# Editing a nanobody against a DjlA N-terminal domain protein

The surface covered by this nanobody combined several helices with a loop containing glycines. The helices offered aromatic, aliphatic and polar side chains, while the loop exposed stretches of backbone. The target was a co-chaperone DjlA N-terminal domain-containing protein from Bacteroidales.

Target sequence: MITFTEQEKAVIMLGTASITEADGYGQEPTPEEMKFVQFVQRAIKPTQTAYQLFQNYFHNPVSAYSQIKNISIAKKRMIKTFFVYMCTCDGPINEGEQQALDLLDTLCDFPYMSMGEIENEYKMFFGL

Starting nanobody sequence: QVQLVESGGGLVQAGGSLRLSCVVSGSDLEFSRVGWYRQAPGKQRELVAAILMRDRTEYVDSVKGRFTISKDNAKKTVYLQMNSLKPEDTADYFCNLLDYNRPFLNVWGQGTQVTVSS

Structure prediction before any mutation:
Amino acid sequence: MITFTEQEKAVIMLGTASITEADGYGQEPTPEEMKFVQFVQRAIKPTQTAYQLFQNYFHNPVSAYSQIKNISIAKKRMIKTFFVYMCTCDGPINEGEQQALDLLDTLCDFPYMSMGEIENEYKMFFGL
Amino acid sequence: QVQLVESGGGLVQAGGSLRLSCVVSGSDLEFSRVGWYRQAPGKQRELVAAILMRDRTEYVDSVKGRFTISKDNAKKTVYLQMNSLKPEDTADYFCNLLDYNRPFLNVWGQGTQVTVSS
């Protein structure tokens, strides 16, 4: 069972927020995106410490992503799965979302994952 | 409870200016996306302007150069300065806040009417 530190939870929260802005037009998150973010947060259960870290990183997100470069590959795979699923939960990945995912891959040093691997990791985490 | 209260709407002649205000209570404006949307009769609600993470601003093309969005985190207030108003800017204007610090709490104000006469 994978459990995240409060710092890792804050990075997850920051990444999902960043993805909602990926289209560059200030569009509302879709209902599917909002449900998914809420679902992830209920599963990872951030405490006040994670919220404080999120607030500290909010204006400098690059420094947050660097904090998880050296975490375990299992944790990186799960976090990447959350970000990819955020983009696909309401349809195909658009250009802005792809650019955001590519940047996160670099900043977080994520491993390569096929879409089949993303789906399997998602099912394992949510017991599907 | 998070509440948004808009003010500053009204009737103005074409070419005139208005400044809308949206006072936020119950949320930290700093860790939120905030914006102004408008809805004319019989039309869908559309984005006018937004302040995103890292204070990036976005505008719909029809208002670029005429409207300016800003915020004051200490006063928990979001502003929309509207210059060079046109009759097609006539609409109900709504303030919106998406609080990233809580599971995407998305809150709308009740709106303020802007009417631009020719």

Residues are numbered sequentially along each chain, without an antibody numbering scheme. All structures and binding outcomes here were computed, not measured. Each step made one edit to the best design so far and was compared with that design.

## The target loop and the neighbouring helices

The first step, R33→N in the binder's CDR1, ranked far worse. R33 had lain against target G26 and hydrogen-bonded to the backbone of G26 and Q27. Asparagine is shorter and uncharged, and may have been unable to reach that backbone. The variant yielded no reliable pose, so its contacts were unknown.

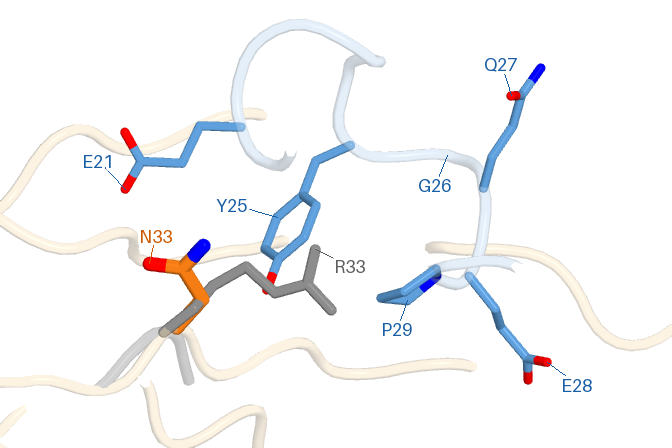
The R33→N edit near target G26, Q27 and E28, with the old side chain gray, the new one orange and target residues blue. In every panel, a dashed line is a polar contact in that particular model; the text goes by what most predictions agree on, which may be fewer bonds.

With Y100→N in CDR3, predicted binding was far weaker. The tyrosine had touched target A17, E21, F54 and F58 and formed hydrogen bonds to T20 and E21. The asparagine variant could not be placed with confidence. A small amide probably could not replace a ring that provided both nonpolar surface and a far-reaching hydroxyl.

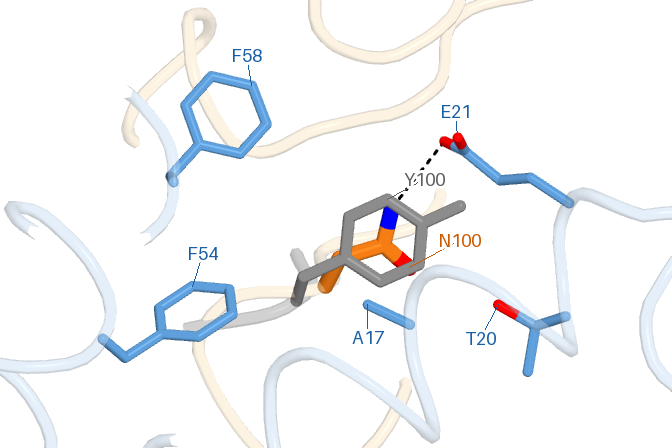
The Y100→N edit among target A17, T20, E21, F54 and F58.

R33→Y in CDR1 also underperformed by a wide margin in silico, again leaving the pose uncertain. Tyrosine is large but lacks arginine's flexibility, charge and array of hydrogen-bond donors. Bulk alone therefore seemed insufficient beside the target's loop backbone.

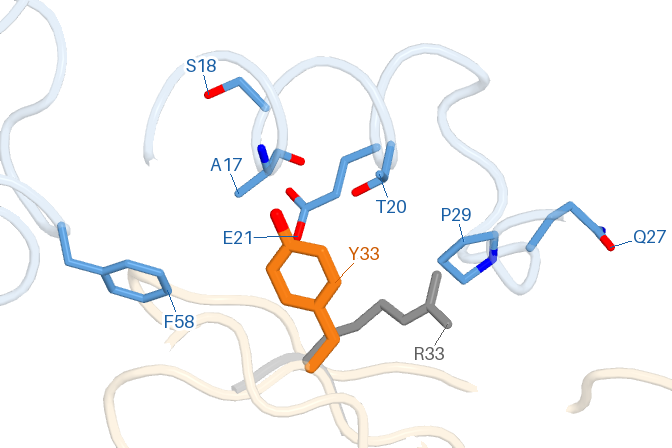
The R33→Y variant laid onto the earlier design's pose, near target T20, E21, Q27 and P29.

L98→M in CDR3 ranked about the same and was not kept. Leucine and methionine both rested against target P29, suggesting that either nonpolar side chain could cover the proline ring.

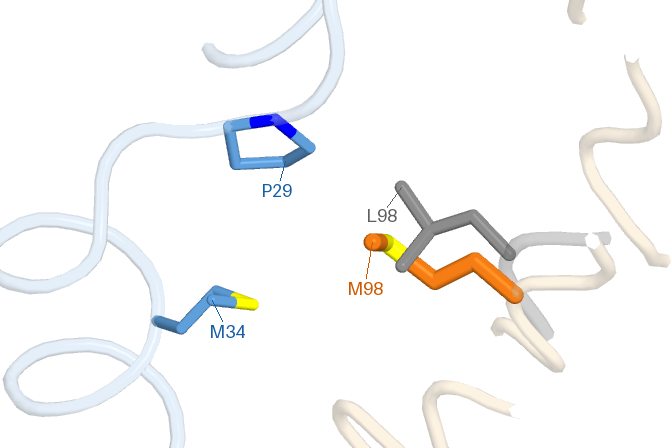
The L98→M edit beside target P29 and M34.

E58→R in CDR2 came out ahead in the prediction and was carried forward. Glutamate had touched only target Y25, whereas arginine also reached G26. Binder L47 gained contact with target Q27 and binder L52 with G26, although binder Y37 lost its hydrogen bond to the G26 backbone. The longer side chain may have covered the loop better, and its positive charge plausibly suited a region containing target E21 and E28.

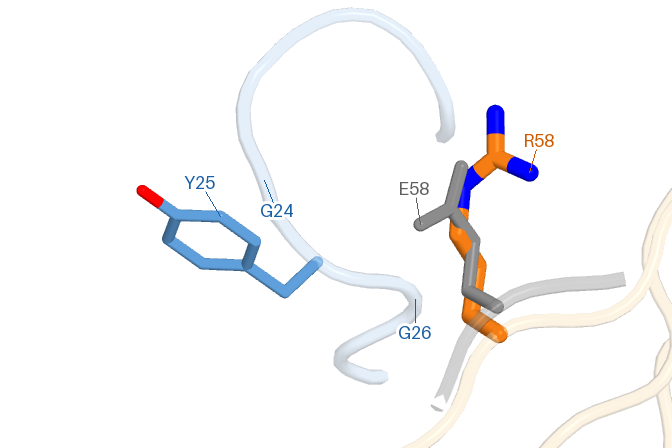
The E58→R edit beside target G24, Y25 and G26.

## The helical face around target A17 and F58

M53→Y in CDR2 was predicted to bind worse. Methionine had sat against target A17, E21 and F58, with its backbone hydrogen-bonded to E21. Tyrosine kept the side-chain contacts and added target S18, but the backbone bond disappeared. The rigid ring may have fitted this space less easily than a flexible chain.

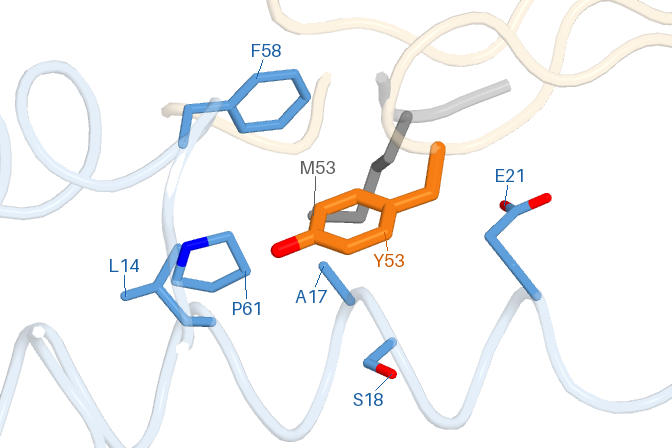
The M53→Y edit among target A17, S18, E21 and F58.

M53→K, at the same position, came out far behind in the prediction. Lysine retained methionine's contacts, including the backbone bond, and added a hydrogen bond to target S18. Elsewhere, binder L52 lost target G26 and binder F104 lost target A17. Burying a charge beside A17 and F58 may have cost more than the new bond repaid. Together, the two variants suggested a need for a side chain both flexible and nonpolar.

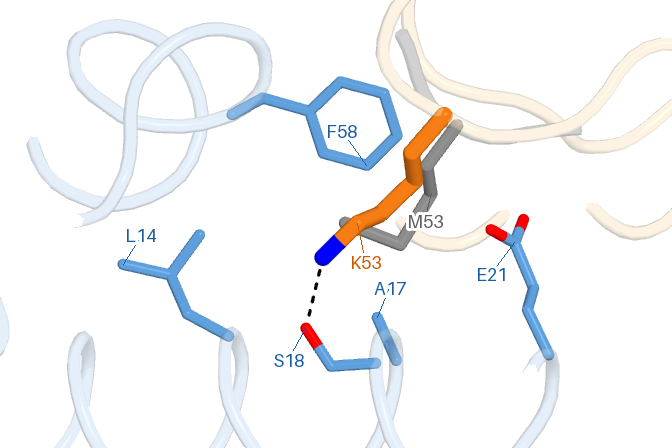
The M53→K edit near target L14, A17, S18, E21 and F58.

F31→I in CDR1 ranked worse. Both residues touched target Q55 and F58, so the contacts alone did not explain the difference. A flat aromatic ring may have covered that surface more fully than a smaller, branched side chain.

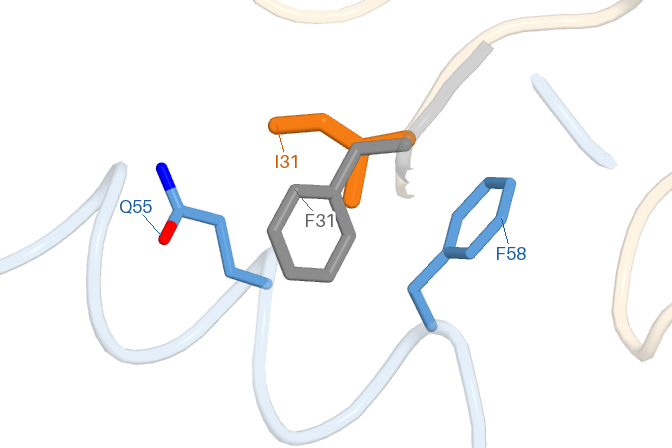
The F31→I edit against target Q55 and F58.

Predicted binding was essentially unchanged by N101→S in CDR3, and the edit was set aside. Asparagine had touched and hydrogen-bonded to target Q55, while serine lay against target F54 instead. The bond to Q55 thus appeared dispensable.

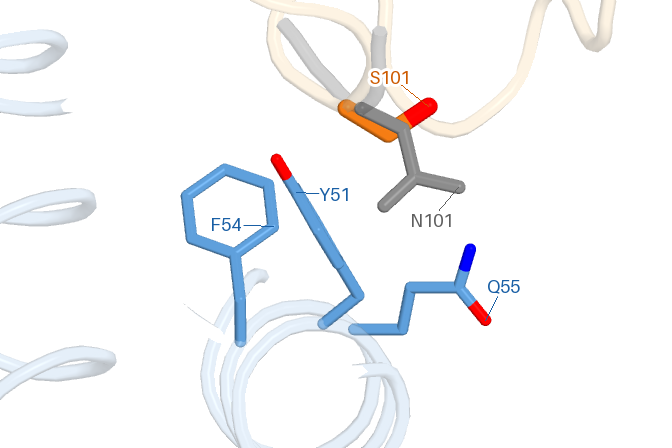
The N101→S edit near target Y51, F54 and Q55.

## The loop and target E21

R33→Y, now made in the design carrying R58, ranked far worse. In that design, R33 had hydrogen-bonded to the backbone of target G26 and leaned on E28. Tyrosine touched target E28 and P29 without making that bond, and the pose shifted. Binder Y37 lost its bond to the target's E28 backbone, and binder L47 lost G26 and Q27. Arginine seemed to hold the loop in place for these framework residues as well.

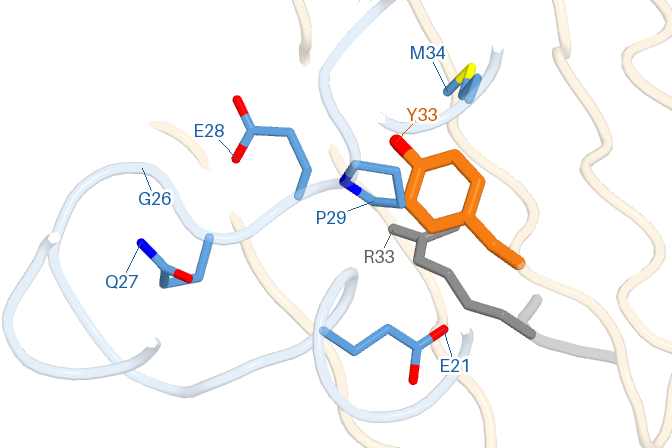
The R33→Y edit beside target G26, Q27, E28 and P29.

L52→I in CDR2 underperformed in silico. Leucine had spanned target E21 and G26, but isoleucine touched only E21. The two side chains are isomers, so the difference probably lay in shape, with leucine's more distant branch reaching the loop better.

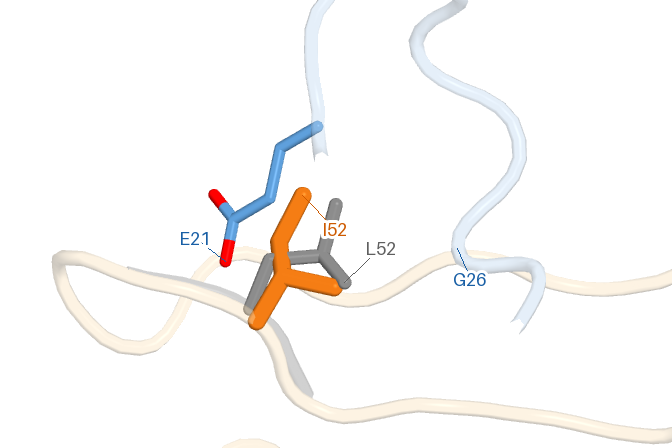
The L52→I edit beside target E21 and G26.

## The rim near target Q41 and P61

P103→G in CDR3 outperformed the best design so far in silico and was kept. Proline had pressed against target Q41 and Y51, whereas glycine only grazed these residues and Q38. The neighbouring binder F104, however, gained contacts with target T16 and Q41 and a hydrogen bond from its backbone to Q38. Removing the proline ring may have freed CDR3 to seat F104 better, outweighing contacts lost between binder Y37, L47 and L52 and the target loop.

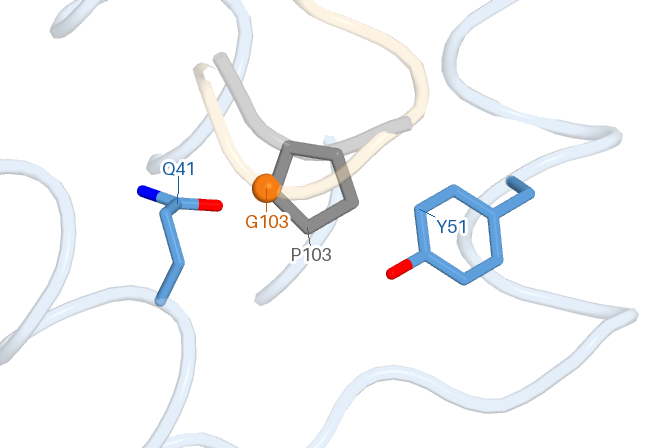
The P103→G edit near target Q41 and Y51.

With R54→Y in CDR2, predicted binding was stronger, and this edit joined R58 and G103. Arginine had only brushed target F58, H59 and P61. Tyrosine settled against F58 and hydrogen-bonded to its backbone, suggesting that a ring with a hydroxyl made better use of this edge. Other contacts rearranged: binder F31 gained target F54, while binder Y100 lost target F58.

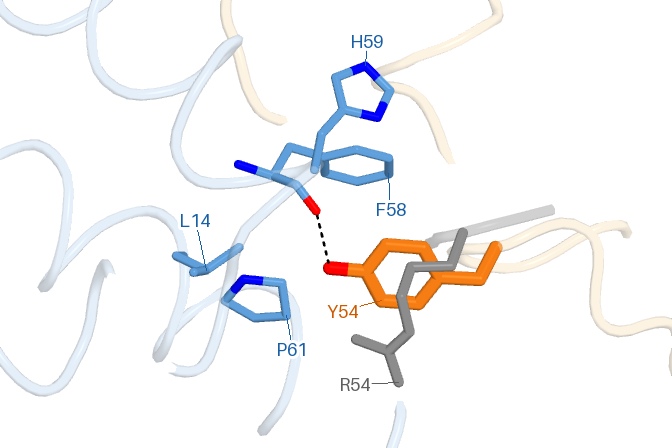
The R54→Y edit near target L14, F58, H59 and P61.

## Contacts with target G26 and F54

L52→H in CDR2 was predicted to bind worse. Leucine was again touching target E21 and G26, and histidine, like isoleucine, kept only E21. Binder R33 and Y37 also lost their hydrogen bonds to the backbone of target G26 and E28, respectively. Neither replacement appeared to reproduce leucine's fit between helix and loop.

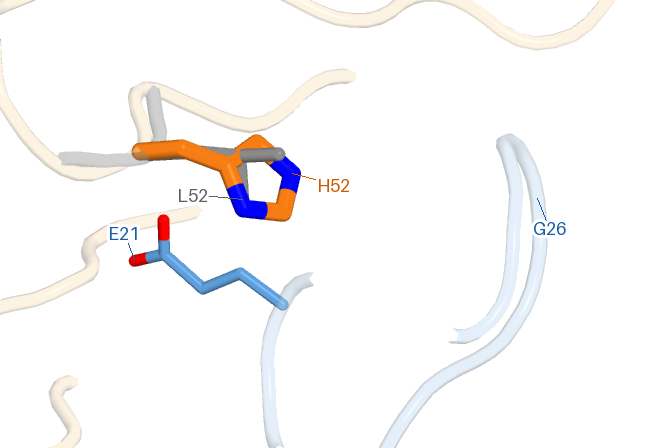
The L52→H edit beside target E21 and G26.

F31→A in CDR1 fell far behind in the prediction. Phenylalanine had covered target F54, Q55 and F58, while alanine made only glancing contact with the two rings. Binder Y54 lost its bond to the target's F58 backbone, and binder F104 lost target M13 and T16. New contacts, including a hydrogen bond from binder D28 to target Q55, did not compensate. The trend from phenylalanine through isoleucine to alanine suggested that this patch needed a broad nonpolar surface.

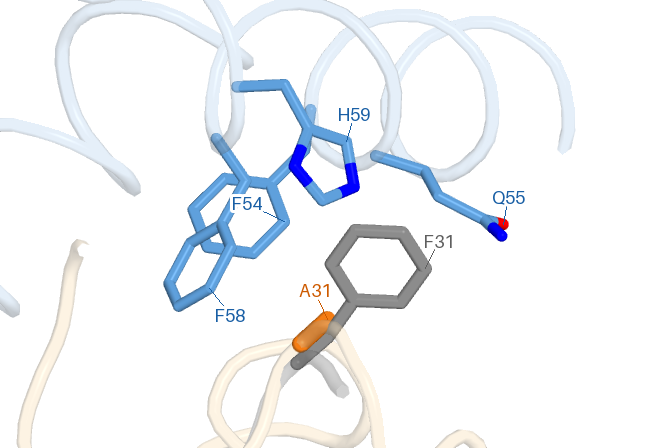
The F31→A edit near target F54, Q55, F58 and H59.

## The assembled interface

The best design overall carried R54→Y + E58→R + P103→G. It ranked far better than the starting nanobody, and its interface was predicted with confidence.

Final nanobody sequence: QVQLVESGGGLVQAGGSLRLSCVVSGSDLEFSRVGWYRQAPGKQRELVAAILMYDRTRYVDSVKGRFTISKDNAKKTVYLQMNSLKPEDTADYFCNLLDYNRGFLNVWGQGTQVTVSS

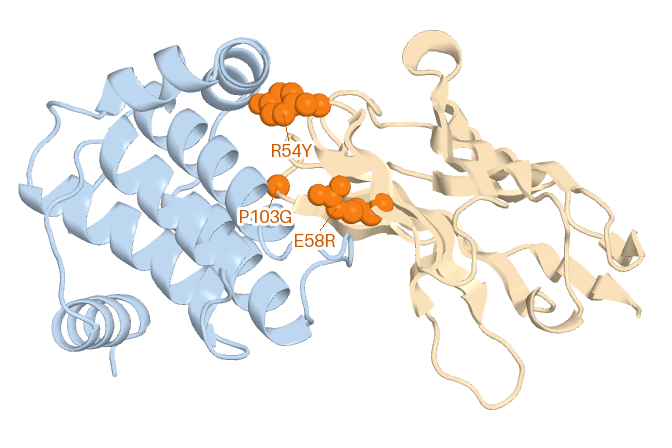
The whole final complex, with the target pale blue, the binder pale orange and the side chains that differ from the start shown as orange spheres.

On the target's helices, the predictions favored aromatic and nonpolar side chains. Binder F31 covered target F54, Q55 and F58, binder Y100 spanned target A17, E21 and F54, and binder Y54 paired ring contact with a backbone hydrogen bond at target F58. Flexible, uncharged M53 suited the space by target A17 and F58. Glycine was preferred to proline at binder position 103, apparently helping F104 to lie against target M13, T16, A17, V37 and Q41.

Along the target loop, the predictions favored long hydrogen-bond donors. Binder R33 reached the backbone of target G26 and Q27, and binder R58 that of target G24, while binder L52 bridged target E21 and G26. Binder positions 98 and 101 each tolerated the conservative edit tried. The changes to avoid, according to the predictions, were replacing R33, shrinking F31 or Y100, altering the shape of L52, and placing a charge or a bulky ring at binder position 53.